# Side-chain variants of a nanobody against a toxin-antitoxin system protein

The target was a toxin-antitoxin system protein from the Terrabacteria group, or possibly one domain of it.

Target sequence: MKIHFAYYNQYKNGIDIAFADNTLLFLSCAEAEKNLHTTPNSQRLIDNLAIDNPLMYAALALDCELQAWADAMDTNWNPY

Starting nanobody, numbered sequentially along the chain: QLQLVESGGGLVQAGGSLRLSCTASGFGDVMGWFRQGPGKEREFVASIGVRQGFTYYADSVKGRFTISRDNAKNTLYLQMNSLKSEDTAVYYCAAVRPRDSGTRVPWQYWGKGTRVTVSS

Predicted starting complex, target first:
């Protein structure tokens, strides 16, 4: 099912998601992120994604790809 | 129970403008407008995130219609400009509170509609 639009809802800290079949879902950022393993940089990138591009955040979270996205975007991190 | 009452429909010449109003007895998280033309299915027109003010429009109305909300009056508006004959429809105000239960919900609350007729 394709996402039609997605709005960041700052009062509930989550995404109000509408699908092309005119159904809607609320995705809590707290629930979507609770099992993620992030650095301070990748967490900042995730937080900005939810606010600036809620459509992409919702798509990644619903496909269980938010962890992989966060790791990929944190490419300059060096544990050594 | 959220109650929605539309007004502002009427007869207007092509190229003209009309503003629809929807008075609500409370808030949804997302509100919007739908329309149903003669012999057609009900279709999405525009939506607004009630507290944040983000908007989305169907391609057929983008650039011509503007959705807005007056929080003090608890009223949703649809400003319709550059009207075309294909905009002739009954326009419905709608509202929804999406859930974090993993279950998608349809739009929950609907008005009775207001008729818009665009004459050539």
């Amino acid at each position: 099912m394709k996402i039609h639009f997605a709005y960041y809802n700052q009062y509930k800290n989550g995404i109000d998601i509408a699908f092309a079949d005119n159904t809607l879902l609320f995705l809590s950022c707290a629930e979507a992120e609770k099992n993620l393993h992030t650095t301070p940089n990748s967490q900042r990138l995730i937080d900005n994604l939810a606010i600036d591009n809620p459509l992409m955040y919702a798509a990644l979270a619903l496909d269980c790809e938010l962890q992989a996205w966060a790791d990929a975007m944190d490419t300059n991190w060096n544990p050594y | 129970q959220l109650q929605l009452v539309e007004s502002g429909g009427g007869l207007v010449q092509a190229g003209g403008s009309l503003r629809l109003s929807c008075t609500a007895s409370g808030f949804g998280d997302v509100m919007g407008w739908f329309r149903q033309g003669p012999g057609k299915e009900r279709e999405f027109v525009a939506s607004i995130g009630v507290r944040q003010g983000f908007t989305y429009y169907a391609d057929s109305v983008k650039g011509r219609f503007t959705i807005s909300r007056d929080n003090a009056k608890n009223t949703l508006y649809l400003q319709m400009n550059s009207l075309k004959s294909e905009d002739t429809a009954v326009y419905y105000c709608a509202a929804v509170r999406p859930r974090d239960s993993g279950t998608r919900v349809p739009w929950q609350y609907w008005g009775k509609g207001t008729r818009v007729t665009v004459s050539s």

All structures and binding outcomes described here were predicted by a computational model, and none was measured.

## 1. S47L

The binder change S47L scored below the starting design, which served as the first reference. Ser47 had rested against target Phe5 and hydrogen-bonded to target Tyr7, whereas leucine only grazed target Ala18. The binder shifted, and its Val30 lost contact with Phe5 and Tyr7, suggesting that there was too little room for leucine beside this target strand.

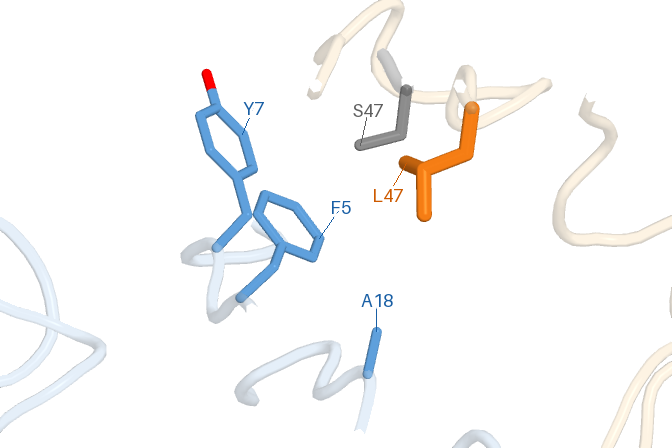
S47L, with the old side chain in gray, the new one in orange and target Phe5, Tyr7 and Ala18 in blue. Throughout, dashed lines are the polar contacts of just the one model drawn; the text goes by what most predictions agree on, which may be fewer bonds.

## 2. Y56R

Predicted affinity decreased sharply with Y56R. Binder Tyr56 had lain against target His4 and Phe5 and made a backbone hydrogen bond to target Tyr7. With arginine, the binder could not be placed reliably. A flexible, charged side chain was probably a poor substitute for a ring on this aromatic surface.

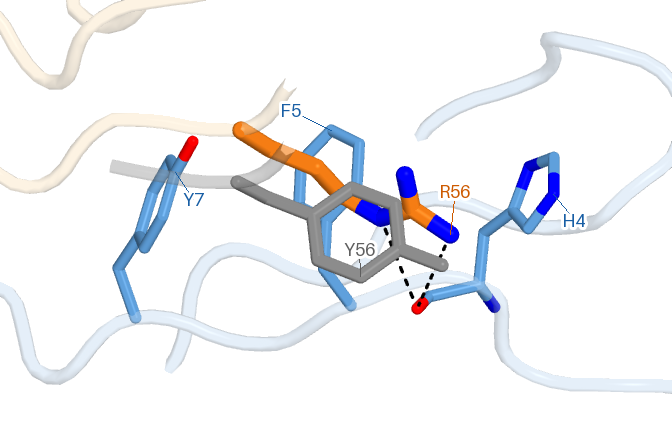
Y56R with target His4, Phe5 and Tyr7.

## 3. R104G

R104G, in the binder's third hypervariable loop (CDR3), was expected to reduce affinity greatly. Arg104 had reached across target Met1, Phe19, Thr23 and Leu24, and the glycine variant had no well-defined binding mode. The long aliphatic stem of arginine can pack against nonpolar groups, so its removal likely cost contact surface and may also have loosened the loop.

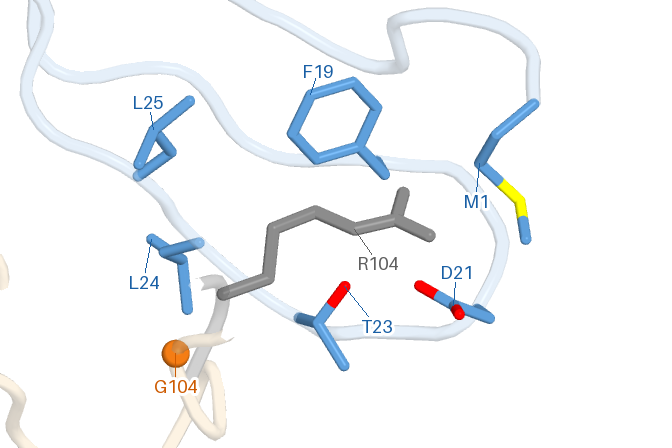
R104G superimposed on the reference pose, with target Met1, Phe19, Asp21, Thr23, Leu24 and Leu25.

## 4. P98L

The modelled interaction became stronger with P98L, and this CDR3 change was carried forward into a new reference. Leu98 kept the contacts that proline had made with target Asp16, Leu24, Leu25 and Phe26, and added a backbone hydrogen bond to target Lys12. Leucine plausibly suited the largely hydrophobic patch while freeing the backbone from the proline ring.

Elsewhere, binder Gln52 and Thr55 gained hydrogen bonds to target Asp16 and Tyr7, respectively, and binder Asp29 no longer sat near the like charge of Asp16. These adjustments may have contributed, although binder Val30 lost its packing against target Phe5 and Tyr7.

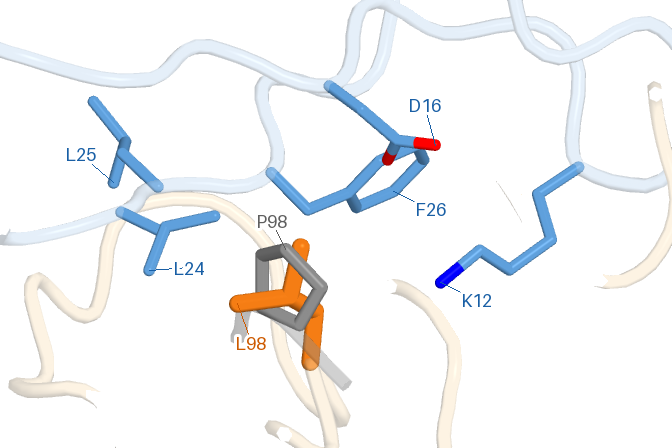
P98L with target Lys12, Asp16, Leu24, Leu25 and Phe26.

## 5. V96W

V96W scored far below the new reference. Binder Val96 had sat against target Leu24, and no dependable complex was obtained with tryptophan. Both residues are hydrophobic, so the likely difficulty was fitting a large indole into a space suited to valine.

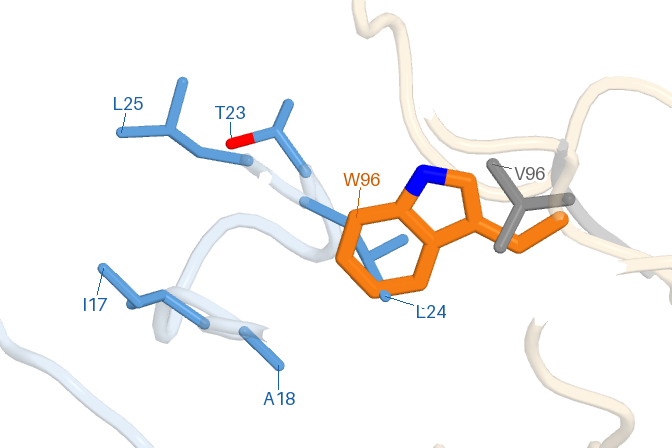
V96W superimposed on the reference pose, with target Ile17, Ala18, Thr23, Leu24 and Leu25.

## 6. V96P

At the same position, V96P was expected to hurt substantially. The binder's placement again became uncertain once the valine touching target Leu24 was replaced. Proline is close to valine in size but restricts the backbone and lacks an amide hydrogen. Together, the two variants suggested that position 96 needed both a compact side chain and an undistorted backbone.

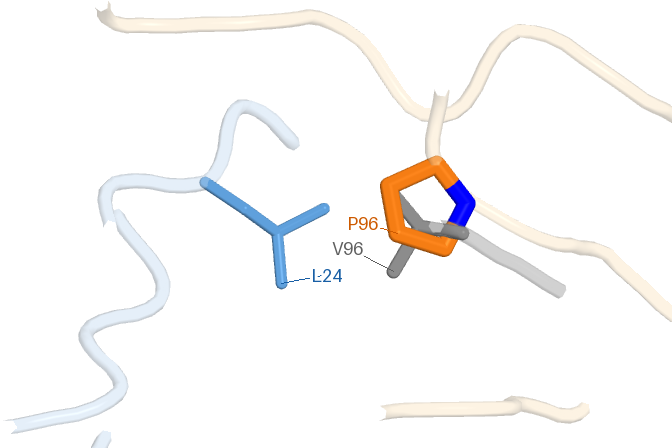
V96P with target Leu24.

## 7. T55L

T55L left predicted affinity about the same and was not retained. Binder Thr55 had formed a backbone hydrogen bond to target Tyr7, while Leu55 made no persistent contact. Neither that bond nor the threonine side chain appeared to contribute much.

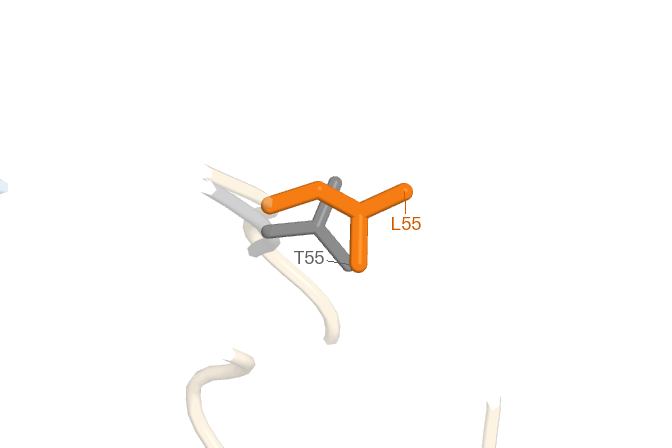
T55L, with no target residue near enough to be drawn.

## 8. F54Y

F54Y was expected to enhance affinity, making P98L+F54Y the reference. Binder Phe54, in the CDR2 region, had contacted only target Tyr7. Tyrosine preserved that contact, extended its packing to target Phe5 and Asp16, and hydrogen-bonded to Asp16. Binder Gln52 also came to lie against target Tyr11. The added hydroxyl probably let a single residue serve both the aromatic surface and the neighbouring carboxylate.

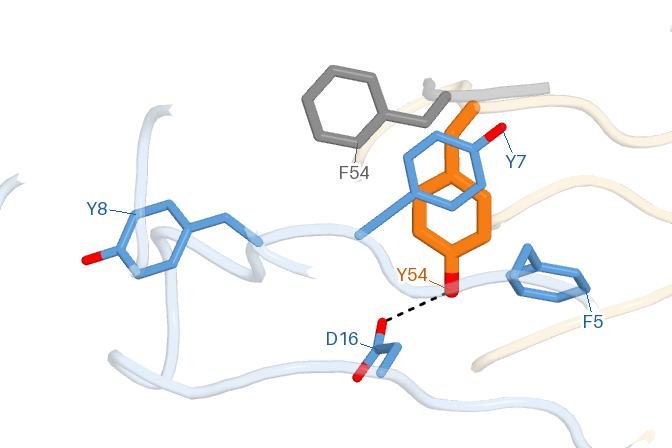
F54Y with target Phe5, Tyr7, Tyr8 and Asp16.

## 9. R104V

With R104V, the modelled interaction became much weaker. In this reference, binder Arg104 lay against target Phe19 and Thr23, while the valine variant could not be positioned with confidence. Hydrophobicity alone seemed insufficient, perhaps because a short, branched side chain lacked arginine's reach and polar tip.

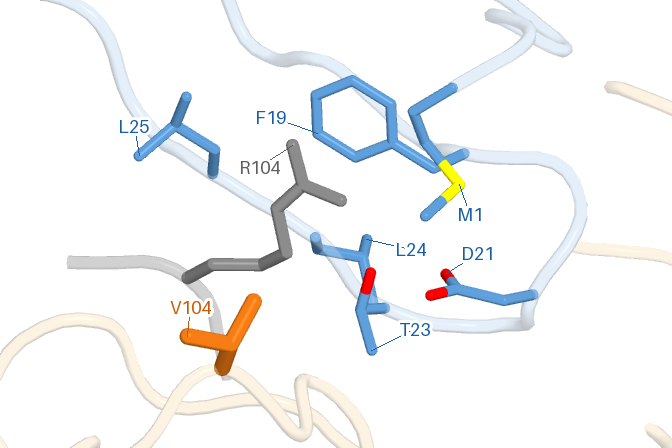
R104V superimposed on the reference pose, with target Met1, Phe19, Asp21, Thr23, Leu24 and Leu25.

## 10. R51Y

The CDR2 change R51Y decreased predicted affinity. Like arginine, tyrosine packed against Tyr11 in a target loop. However, the adjacent binder Gln52 lost both its contact with Tyr11 and its hydrogen bond to target Asp16. A salt bridge gained between binder Asp29 and target Lys12 apparently did not compensate.

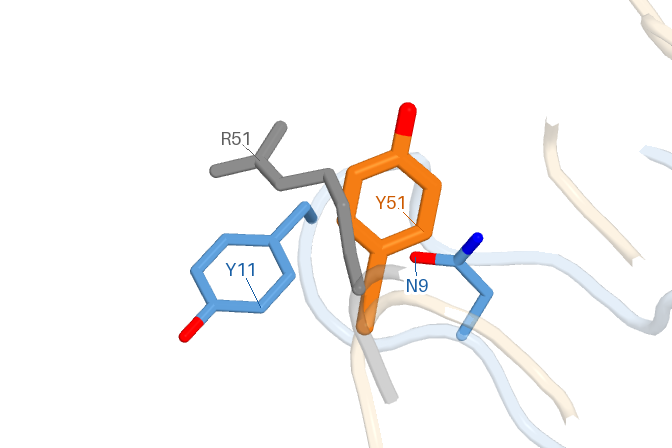
R51Y with target Asn9 and Tyr11.

## 11. R51I

R51I scored below the reference. Isoleucine maintained the contact with target Tyr11, but binder Gln52 lost the same two interactions as with tyrosine. Gains elsewhere, including the salt bridge from binder Asp29 to target Lys12, were again not enough. Both uncharged replacements thus seemed to preserve the local packing while disturbing the next residue.

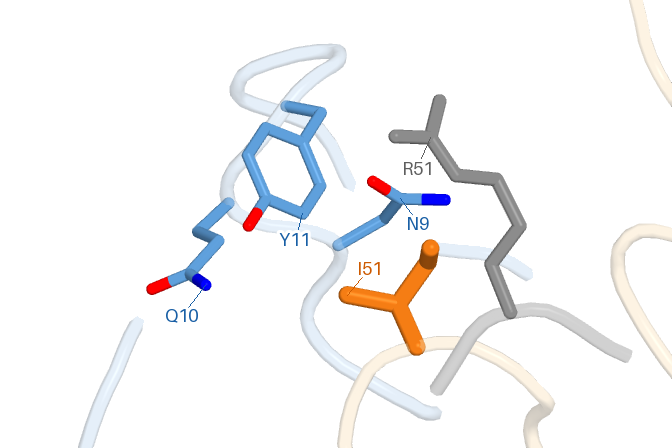
R51I with target Asn9, Gln10 and Tyr11.

## 12. S47G

Predicted affinity increased with S47G, and the reference became S47G+F54Y+P98L. By this stage binder Ser47 only brushed target Phe5, and glycine had no lasting contact of its own. The gains lay elsewhere, as binder Phe44, Tyr56 and Arg104 picked up target His4, Ala18 and Met1, respectively. Tyr56 gave up His4, and binder Thr55 lost its backbone bond to target Tyr7. Removing the side chain may have let the surrounding surfaces settle together, consistent with the penalty for the larger leucine.

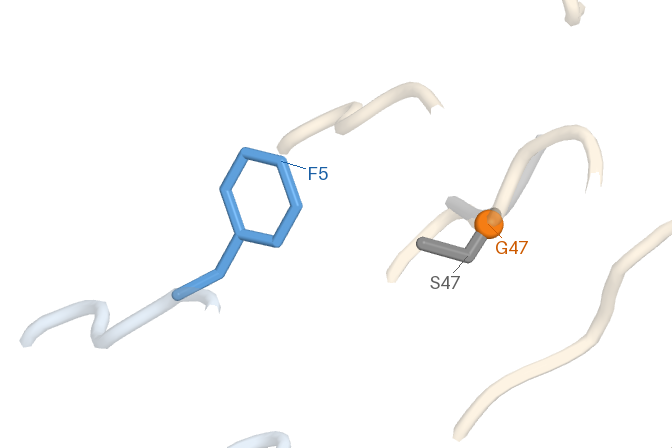
S47G with target Phe5.

## 13. R51K

R51K scored about level with the reference, so arginine was kept. Lysine packed against target Tyr11 as arginine had, and the other contacts were unchanged. Set beside the tyrosine and isoleucine variants, this suggested that position 51 preferred a long, positively charged side chain, a type that can interact favourably with an aromatic ring.

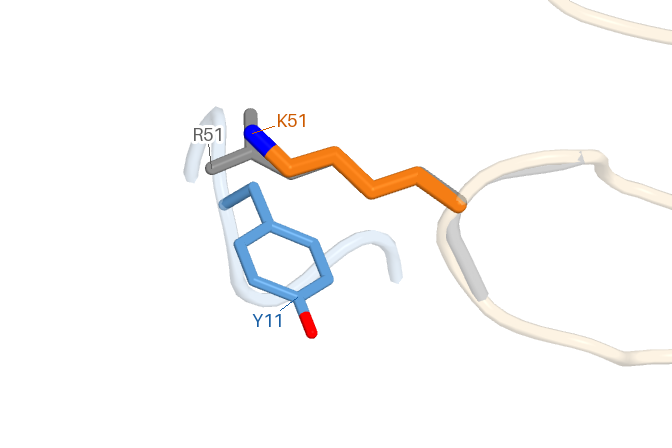
R51K with target Tyr11.

## 14. R104Y

R104Y was expected to reduce affinity severely. Binder Arg104 now packed against target Met1, Phe19 and Leu25, formed a salt bridge with Asp21 and hydrogen-bonded to Thr23. Tyrosine held no stable contact with the target. The binder also moved, and its Asp100 lost a salt bridge to target Lys12. A rigid, neutral ring apparently could not reproduce arginine's combination of packing and charge pairing.

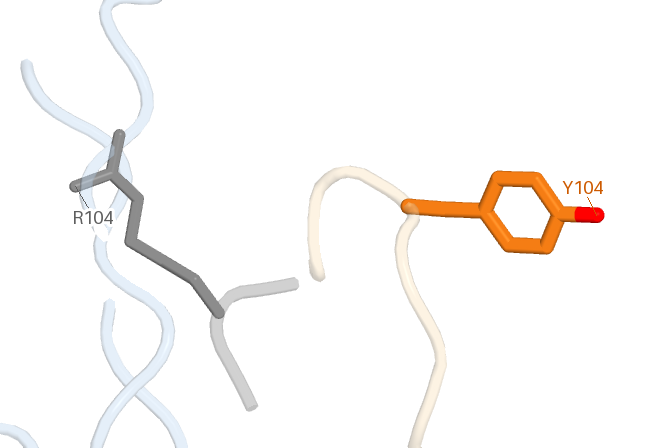
R104Y, with the reference binder superimposed on the new pose and no target residue near enough to be drawn.

## 15. R104F

The modelled interaction was far weaker with R104F, and no reliable arrangement of the complex emerged. Phenylalanine could supply neither the salt bridge to target Asp21 nor the side-chain hydrogen bond to target Thr23. With glycine, valine and both aromatic residues heavily penalised, the site appeared to depend on the length and charged end of arginine, although these variants did not separate the two.

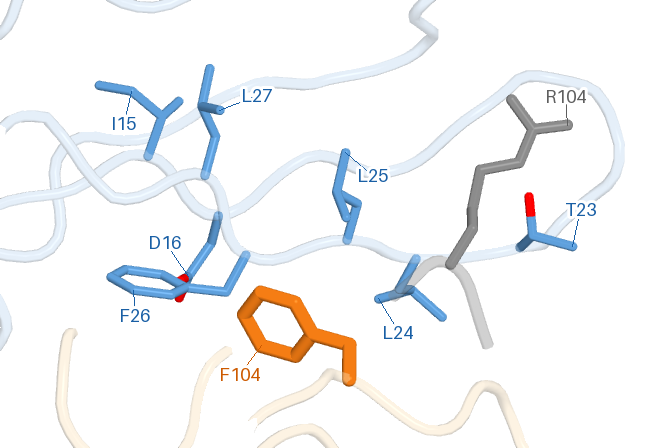
R104F superimposed on the reference pose, with target Ile15, Asp16 and Thr23 through Leu27.

## 16. Q52F

Q52F, in CDR2, was expected to hurt. Phenylalanine touched the same target residues as glutamine, namely Tyr7, Asn9 and Tyr11, and nothing was gained or lost elsewhere. The contacts therefore did not explain the result.

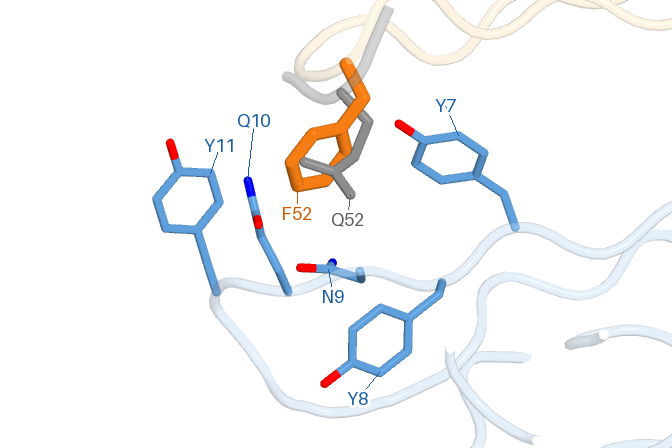
Q52F with target Tyr7, Tyr8, Asn9, Gln10 and Tyr11.

## 17. W107Q

W107Q brought a large decrease in predicted affinity. Binder Trp107, near the end of CDR3, had covered target Asn22 and Leu24 and hydrogen-bonded to the Asn22 backbone. The glutamine variant gave no trustworthy binding geometry. Because glutamine can also donate a hydrogen bond, the missing feature was probably the broad, rigid indole, which both packs and holds its donor in place.

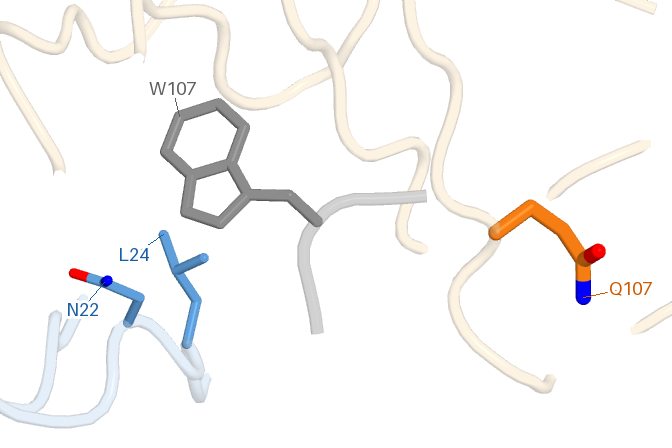
W107Q superimposed on the reference pose, with target Asn22 and Leu24.

## 18. Q52P

Q52P scored below the reference. Proline kept none of the contacts that glutamine had made with target Tyr7, Asn9 and Tyr11. In addition, binder Arg51 left Tyr11, and binder Tyr54 lost its packing and hydrogen bond with target Asp16. Binder Asp29 gained polar interactions with target Asn9 and Lys12 but approached the like-charged Asp16. Proline had probably reshaped the loop, displacing its neighbours as well.

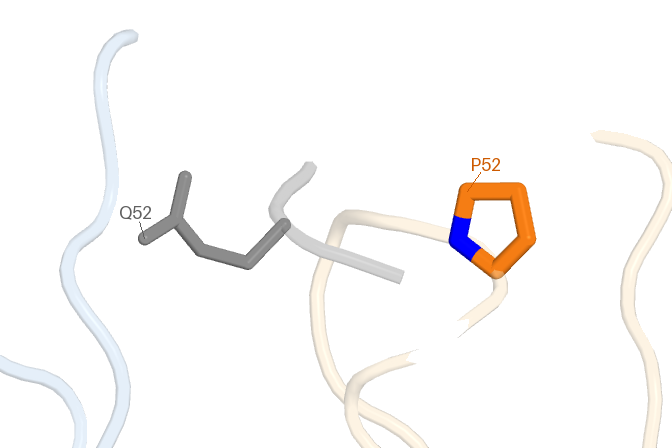
Q52P, with the reference binder superimposed on the new pose and no target residue near enough to be drawn.

## The final design and the target's preferences

The best design was S47G+F54Y+P98L, which scored far above the starting nanobody and had a confidently predicted interface.

Final sequence: QLQLVESGGGLVQAGGSLRLSCTASGFGDVMGWFRQGPGKEREFVAGIGVRQGYTYYADSVKGRFTISRDNAKNTLYLQMNSLKSEDTAVYYCAAVRLRDSGTRVPWQYWGKGTRVTVSS

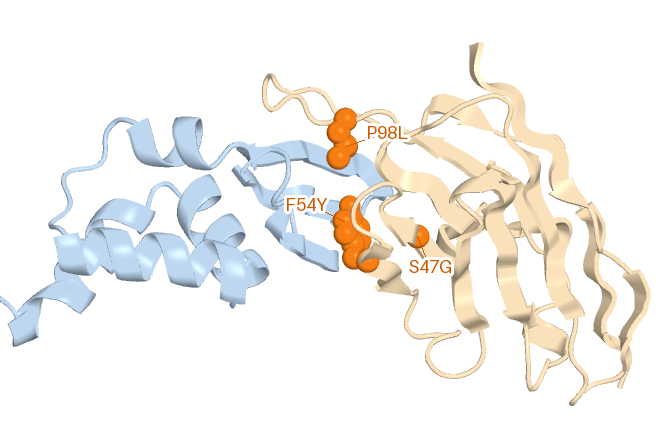
The whole final complex, with the target in pale blue, the binder in pale orange and the side chains that differ from the start as orange spheres.

The predictions favoured a binder whose CDR3 covered the target strand from Asn22 to Phe26. Target Leu24 was central, meeting binder Val30, Val96, Leu98 and Trp107 and pairing backbone to backbone with binder Val105. Among the residues compared, this region preferred a compact valine at 96, leucine over proline at 98 and tryptophan at 107. At 104 it preferred arginine, which joined nonpolar packing to a salt bridge with target Asp21.

Along the aromatic stretch from target His4 to Tyr11, the predictions favoured tyrosine at binder position 56 and a second tyrosine at 54, able to hydrogen-bond to target Asp16. They also favoured glutamine at 52, arginine or lysine at 51, and glycine at 47, while position 55 accepted either threonine or leucine.

The largest predicted losses came from replacing binder Tyr56, Val96, Arg104 or Trp107, making these the residues to preserve. Other changes to avoid, at a smaller predicted cost, were added bulk at 47, uncharged hydrophobic residues at 51, and phenylalanine or proline at 52.